# Reading a minibinder interface, one replacement at a time

The starting design is a 93-residue minibinder against an Acinetobacter Immunity protein 35 domain-containing protein, possibly a single domain of it. Its second and third helices lie across target loops and neighbouring helices.

Target sequence: MNFIQAKEIALKELTEISNYLGEKCIFFKTYEVKDKGWVFSYNTEEYLLKQNYSHALAGNHPMFVTLDGKLKYINLEEYDKLFENTWTKVIVE

Starting design: DLEKKFEEVKEKIKGKSKKESVEISYEMFDYLSENLSRDLRIEFLKIARGVASKMYKKVMKVNSIEDIIKVFKESVYSLIKSKKFKELVKNNN

The two are predicted to dock like this:
Amino acid sequence: MNFIQAKEIALKELTEISNYLGEKCIFFKTYEVKDKGWVFSYNTEEYLLKQNYSHALAGNHPMFVTLDGKLKYINLEEYDKLFENTWTKVIVE
Amino acid sequence: DLEKKFEEVKEKIKGKSKKESVEISYEMFDYLSENLSRDLRIEFLKIARGVASKMYKKVMKVNSIEDIIKVFKESVYSLIKSKKFKELVKNNN
Repeated sequence: MNFIQAKEIALKELTEISNYLGEKCIFFKTYEVKDKGWVFSYNTEEYLLKQNYSHALAGNHPMFVTLDGKLKYINLEEYDKLFENTWTKVIVE
Repeated sequence: DLEKKFEEVKEKIKGKSKKESVEISYEMFDYLSENLSRDLRIEFLKIARGVASKMYKKVMKVNSIEDIIKVFKESVYSLIKSKKFKELVKNNN
């Protein structure tokens, strides 16, 4: 599995979240984690681009897409462990 | 343990702006939602956004760390005691 395929999986999930919330969400921090997968952090467009703090999400755990194409949400402890002693690359889009 | 998490947040917000303090306090919402299933986590986002938005507005009106933490505690306990959150936890079991 490659980044484009992983992003398609994460975007499908983000679209469902956006529809449920009734407003657009976007990714803002995306990492490739060597031999593990990709981490996608998200929030509302209003918060990220317009600095509208009343639109900031809470409980918006990052998405983690594994090398075999499974999507799961990771908590703070899991997030920190993914980056410990692991080569990571920030993906800029 | 909520009280331990509040003490951790209190230490982290020392020397931070109100905006930074609110962003750090979102760790409380991550803690509350970390064990929810995917569908319940998405439902939590909508509930938490309303609580977090009110919390942000209240934090902007106070000027001490003690009052900021008081606002965080009131917001989180209000969420925990809410009918909507209790139903989420019940359905997760």

Helix 2 reaches the target's Y47, Y53, L76 and the loop from A58 to H61. Helix 3 meets that loop too, along with the target's E13, E16, I17 and Y20. Every structure and binding outcome here is computed, not measured. Each round alters the parent, meaning the best design so far.

## Round 1

Problem: The binder's E43, in helix 3, rests against target Y20. Is E to D at position 43 predicted to raise binding?

Solution: It isn't; predicted binding is about flat, and the parent stays. D43 hydrogen-bonds to target Y20, so one modest contact may simply substitute for another.

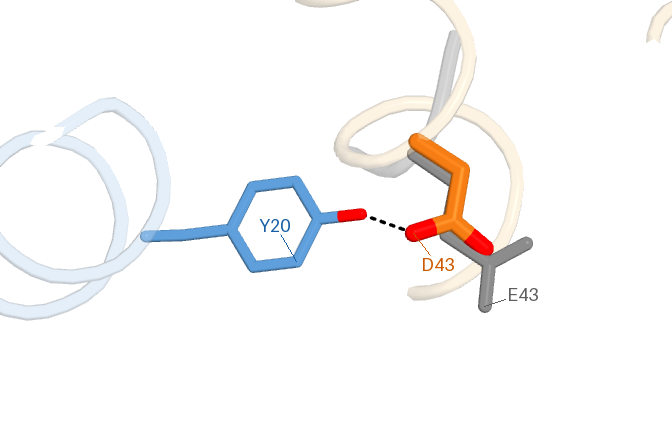
E to D at position 43 beside target Y20, with the old side chain gray, the new one orange and target residues blue. Here and below, any dashes link polar atoms that lie close in one sampled model; the text counts only contacts that most of the models share.

## Round 2

Problem: The binder's F44, in helix 3, lies against target G59. How does F to V at position 44 affect the modelled bound state?

Solution: It is greatly destabilised, and the parent stays. V44 makes no lasting target contact, and new contacts from binder D30 and S53 do not compensate. A small, branched valine probably cannot fill the ring's space.

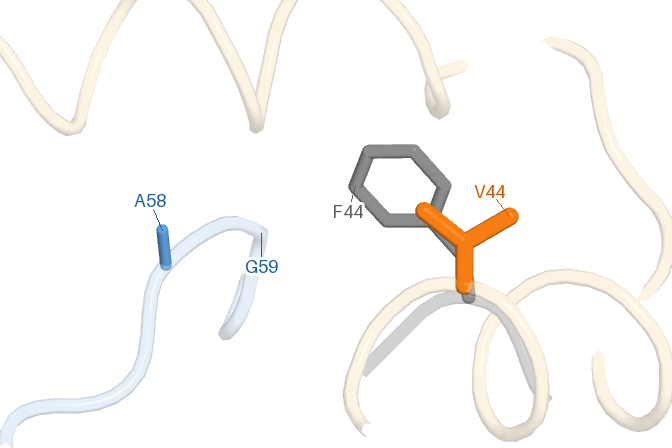
V replaces F at position 44, shown with target A58 and G59.

## Round 3

Problem: The binder's K19, in helix 2, touches and hydrogen-bonds to target Y53. Should I expect K to H at position 19 to boost binding?

Solution: Yes, a boost is predicted, and this becomes the parent. H19 loses the hydrogen bond but stays against the tyrosine, while binder S53 gains a hydrogen bond to the target's S54 backbone. A compact ring may suit an aromatic neighbour better than flexible lysine does.

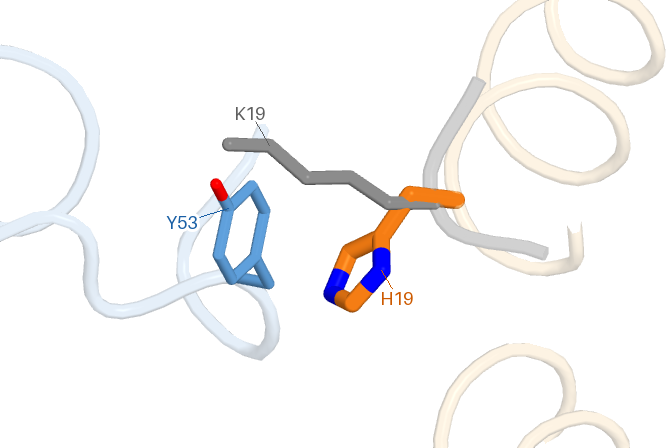
K to H at position 19, beside target Y53.

## Round 4

Problem: The binder's Y26, in helix 2, covers target A56 and A58. Say whether Y to F at position 26 raises predicted binding.

Solution: It doesn't; it lowers it, and the parent stays. F26 keeps those contacts and adds target L57, so the contacts do not explain the decline. The missing hydroxyl may have suited this partly polar surroundings.

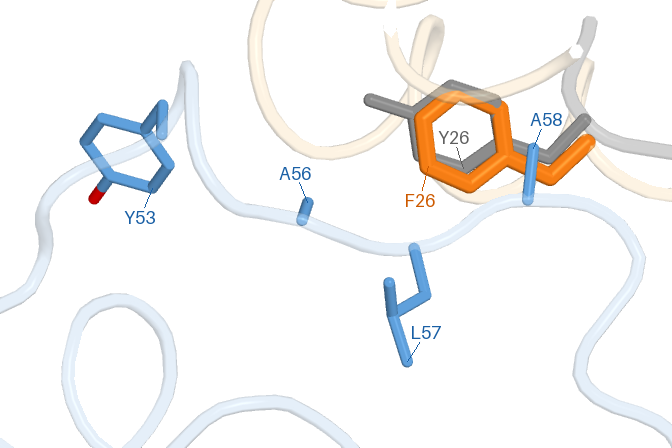
F replaces Y at position 26, shown with target Y53, A56, L57 and A58.

## Round 5

Problem: The binder's E34, in the loop after helix 2, hydrogen-bonds to target N75 in this parent. What does E to D at position 34 do to the modelled bound state?

Solution: It destabilises it, and the parent stays. D34 still touches target N75 but hydrogen-bonds to target H61 instead. Binder R49 loses target L57, and binder S53 loses its backbone partner. The shorter reach may shift how the binder sits.

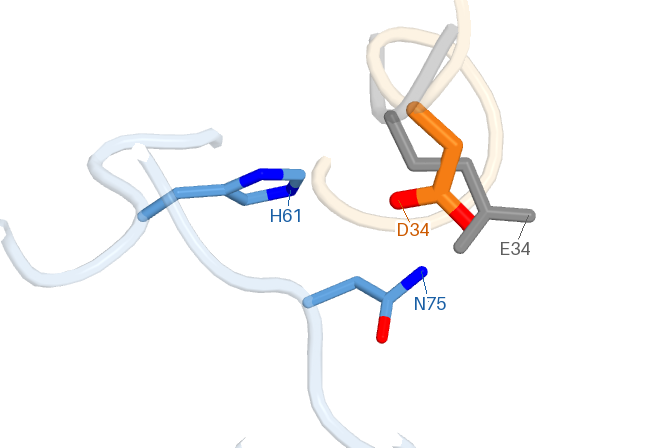
E to D at position 34, with target H61 and N75.

## Round 6

Problem: The parent's E34 still hydrogen-bonds to target N75. Should I expect E to T at position 34 to boost binding?

Solution: No, expect a steep decline; the parent stays. T34 also hydrogen-bonds to N75, leaving the loss unexplained by contacts. Glutamate's length and charge may both matter, and threonine has neither.

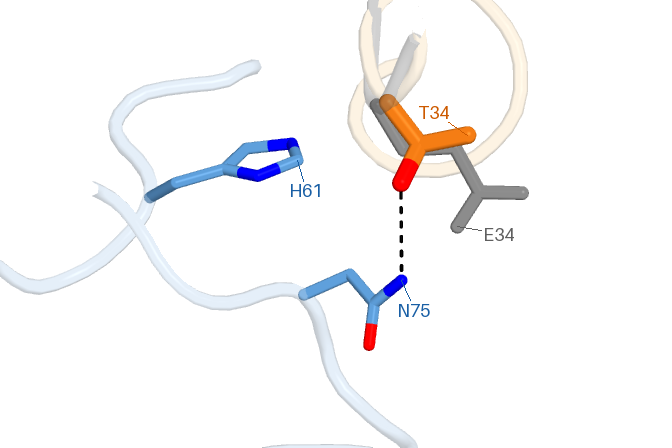
T replaces E at position 34, with target H61 and N75.

## Round 7

Problem: The binder's S53, in helix 3, hydrogen-bonds to the backbone of target S54. Say whether S to G at position 53 raises predicted binding.

Solution: It doesn't; it lowers it sharply, and the parent stays. G53 has no persistent target contact, and binder A48 loses target A58. Glycine removes the side chain and probably loosens the helix too.

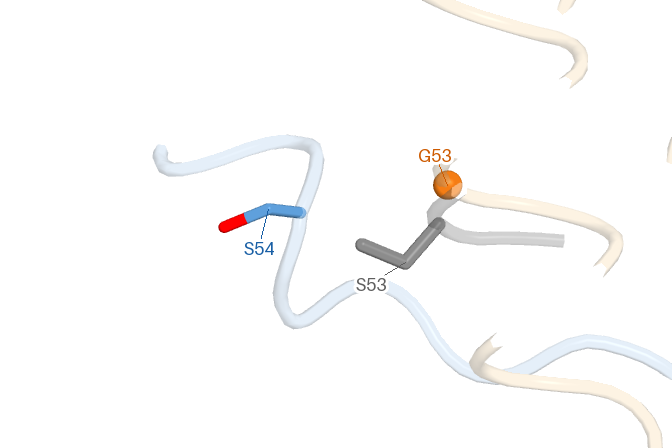
S to G at position 53, beside target S54.

## Round 8

Problem: The parent's Y26 lies on target A56 and A58. How would you characterise the impact of Y to N at position 26 on the modelled bound state?

Solution: The bound state is destabilised, and the parent stays. N26 keeps target A58 and hydrogen-bonds to target N60 and the G59 backbone, but leaves A56. Binder D30 and E34 lose hydrogen bonds to target G59 and N75, and binder R49 loses target L57. Together with round 4, this suggests the position benefits from both a ring and a polar tip.

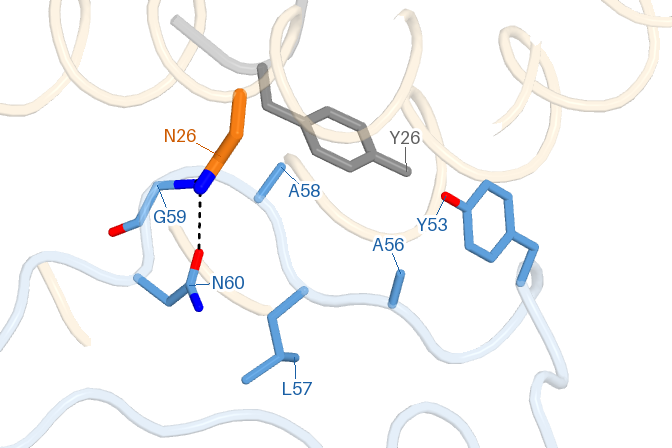
Y to N at position 26, with target Y53 and A56 through N60.

## Round 9

Problem: The binder's I42, in helix 3, nestles against target I17 and Y20. Should I expect I to V at position 42 to boost binding?

Solution: No, expect a decline; the parent stays. V42 retains Y20 but no longer reaches I17. Being one carbon smaller, it probably covers this hydrophobic patch less well.

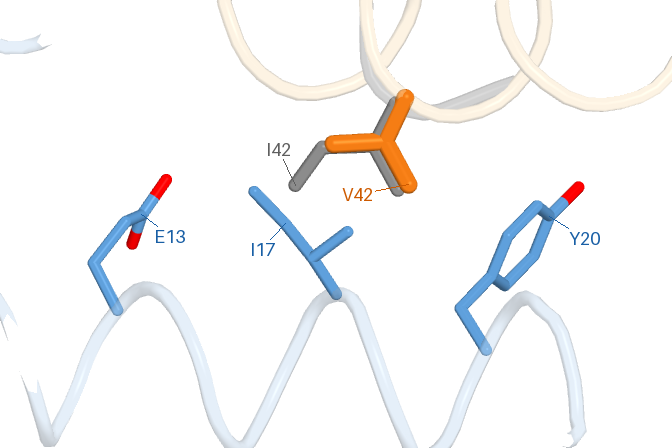
V replaces I at position 42, shown with target E13, I17 and Y20.

## Round 10

Problem: The binder's D30, in helix 2, hydrogen-bonds to the target's G59 backbone and touches target H61, also bonding to it through its own backbone. Say whether D to R at position 30 raises predicted binding.

Solution: It does, and this becomes the parent. R30 keeps the H61 bond, lies along target G59, H61, P62 and L76, and hydrogen-bonds to the target's N60 backbone. Binder E23 gains a hydrogen bond and packing with target Y53, and binder Y26 forms a backbone-to-backbone bond with target G59. Binder E34, L45 and A48 lose target N75, G59 and A58, respectively. Arginine's long stem and hydrogen-donating tip likely suit the loop's surface and backbone carbonyls.

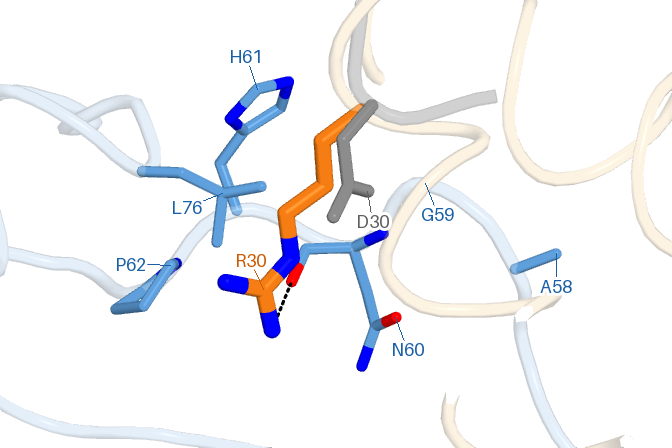
D to R at position 30, with target A58 through P62 and L76.

## Round 11

Problem: In this parent, binder S53 only grazes target S54. How does S to K at position 53 affect the modelled bound state?

Solution: It is essentially unaltered, and the parent stays. K53 rests on target S54, while binder L45 loses target Y42. Lysine is comfortable in helices, so the earlier glycine penalty may reflect flexibility more than a specific need for serine.

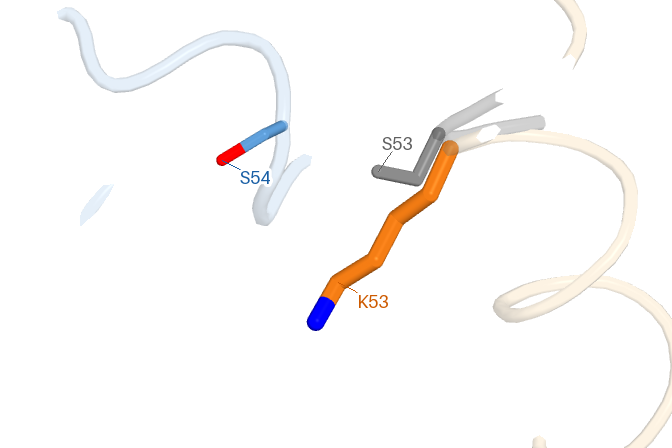
K replaces S at position 53, beside target S54.

## Round 12

Problem: The binder's R30 spans target G59 to P62 and reaches L76. Should I expect R to H at position 30 to boost binding?

Solution: No, expect a decline; the parent stays. H30 keeps target G59 and H61 but gives up P62, L76 and the N60 bond. Binder L45 regains target G59, but the hydrogen bonds gained by binder E23 and Y26 vanish. Histidine, like aspartate, seems too short to span this surface.

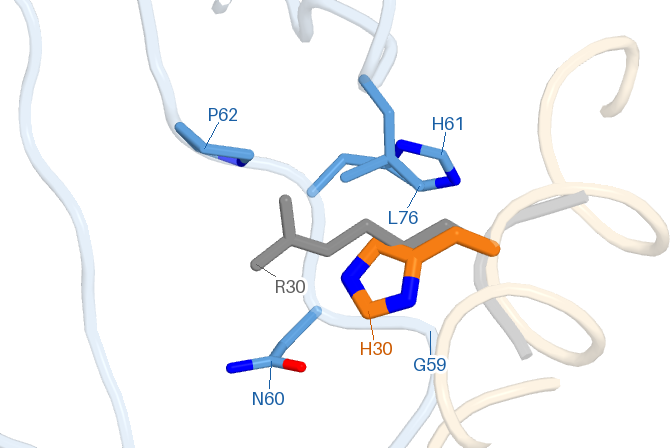
R to H at position 30, with target G59 through P62 and L76.

## Round 13

Problem: The binder's R41, in helix 3, leans on target H61 and Y73. Say whether R to K at position 41 raises predicted binding.

Solution: It does, and this becomes the parent. K41 keeps both contacts. Binder E34 recovers its bond to target N75, binder R38 meets target Y73, and binder K46 hydrogen-bonds to the target's Y20 backbone. The slimmer side chain may let its neighbours settle while preserving the positive charge.

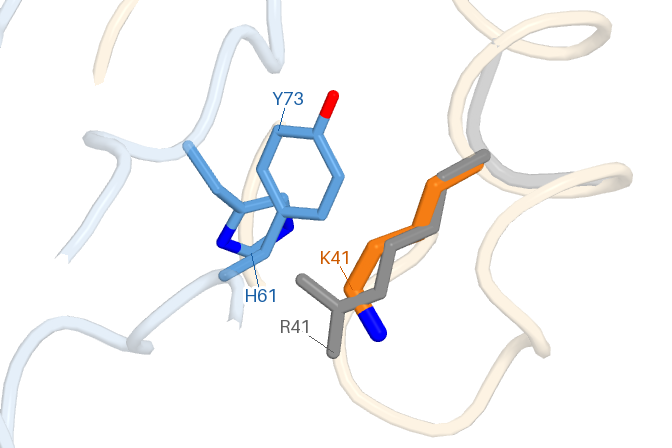
K replaces R at position 41, with target H61 and Y73.

## Round 14

Problem: The parent's E34 again hydrogen-bonds to target N75. What does E to Q at position 34 do to the modelled bound state?

Solution: It destabilises it, and the parent stays. Q34 keeps the bond, but binder E23 loses its packing with target Y53, and binder Y31 loses target L76. Glutamine preserves length and aspartate preserves charge, yet both fall short, suggesting that the two properties matter together.

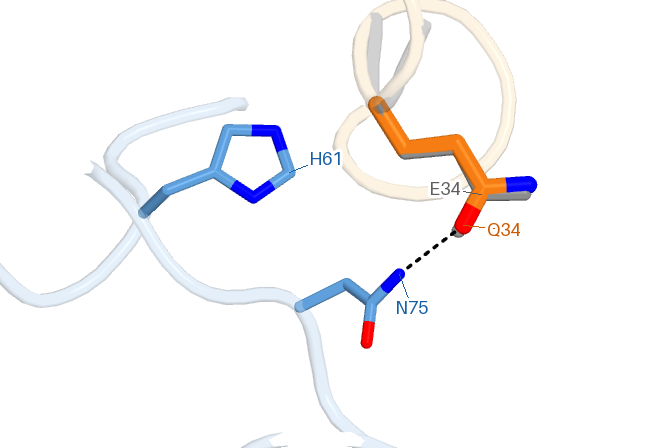
E to Q at position 34, with target H61 and N75.

## Round 15

Problem: The binder's F44 now just brushes target A58 and G59. Should I expect F to G at position 44 to boost binding?

Solution: No, expect a large decline; the parent stays. The prediction finds no reliable bound arrangement, so new contacts cannot be read. Given the valine result, the ring may support the binder's own helical packing beneath the interface.

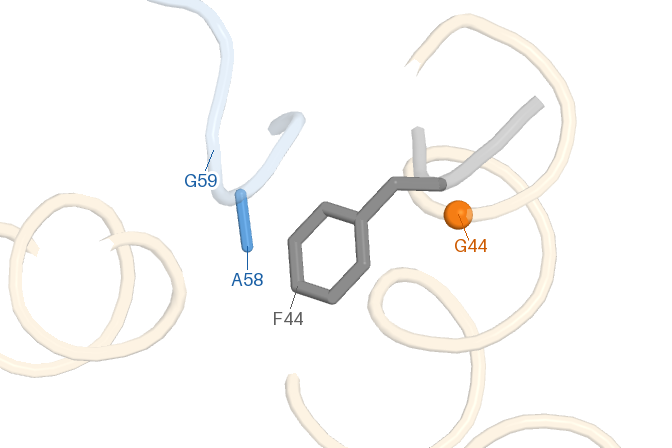
F to G at position 44, with target A58 and G59.

## Round 16

Problem: The binder's M28, in helix 2, makes only glancing contact with target L76. Say whether M to E at position 28 raises predicted binding.

Solution: It doesn't; it lowers it greatly, and the parent stays. The model cannot place this variant on the target with confidence. So slight a contact hardly explains that, but a charge in place of hydrophobic methionine may disturb the binder's own packing.

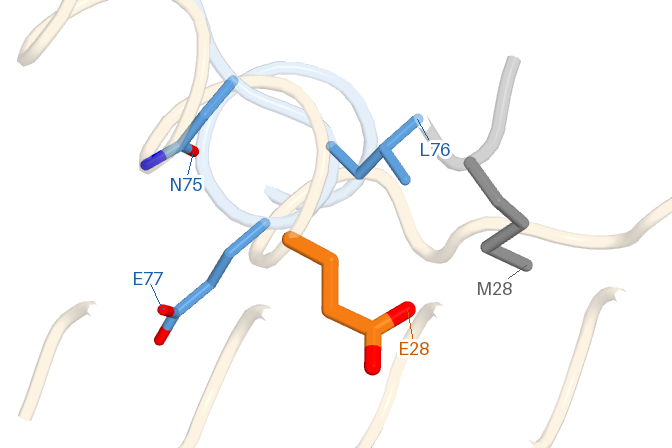
M to E at position 28, laid onto the parent's pose, with target N75, L76 and E77.

## The final design and what the target wants

The best design comes from round 13 and carries K to H at position 19, D to R at position 30 and R to K at position 41. It is predicted to bind far better than the start, with a confidently modelled interface.

Final design: DLEKKFEEVKEKIKGKSKHESVEISYEMFRYLSENLSRDLKIEFLKIARGVASKMYKKVMKVNSIEDIIKVFKESVYSLIKSKKFKELVKNNN

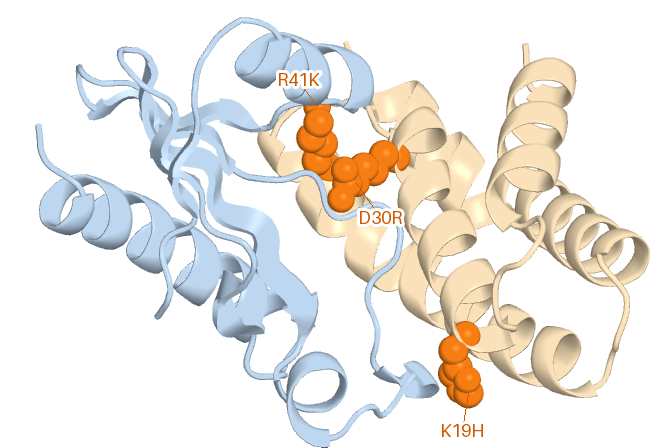
The whole final complex, with the target pale blue, the binder pale orange and side chains that differ from the start as orange spheres.

The predictions favour close coverage of the target's A56 to P62 loop, with tyrosine at binder position 26 and a long arginine at 30. Around it, they favour histidine at 19 against target Y53, lysine at 41 against target H61 and Y73, isoleucine at 42 on target I17 and Y20, and glutamate at 34 by target N75. Salt bridges from binder R38 to target E13 and E16, and from binder R49 to target E23, appear in both the starting and final models, though no round tests them.

Binder position 43 tolerates either acid, and 53 accepts serine or lysine. The predictions argue against glycine at 53, shorter side chains at 30, 34 and 42, and glutamine at 34. They also favour keeping the bulky, hydrophobic binder residues F44 and M28, however little target these touch.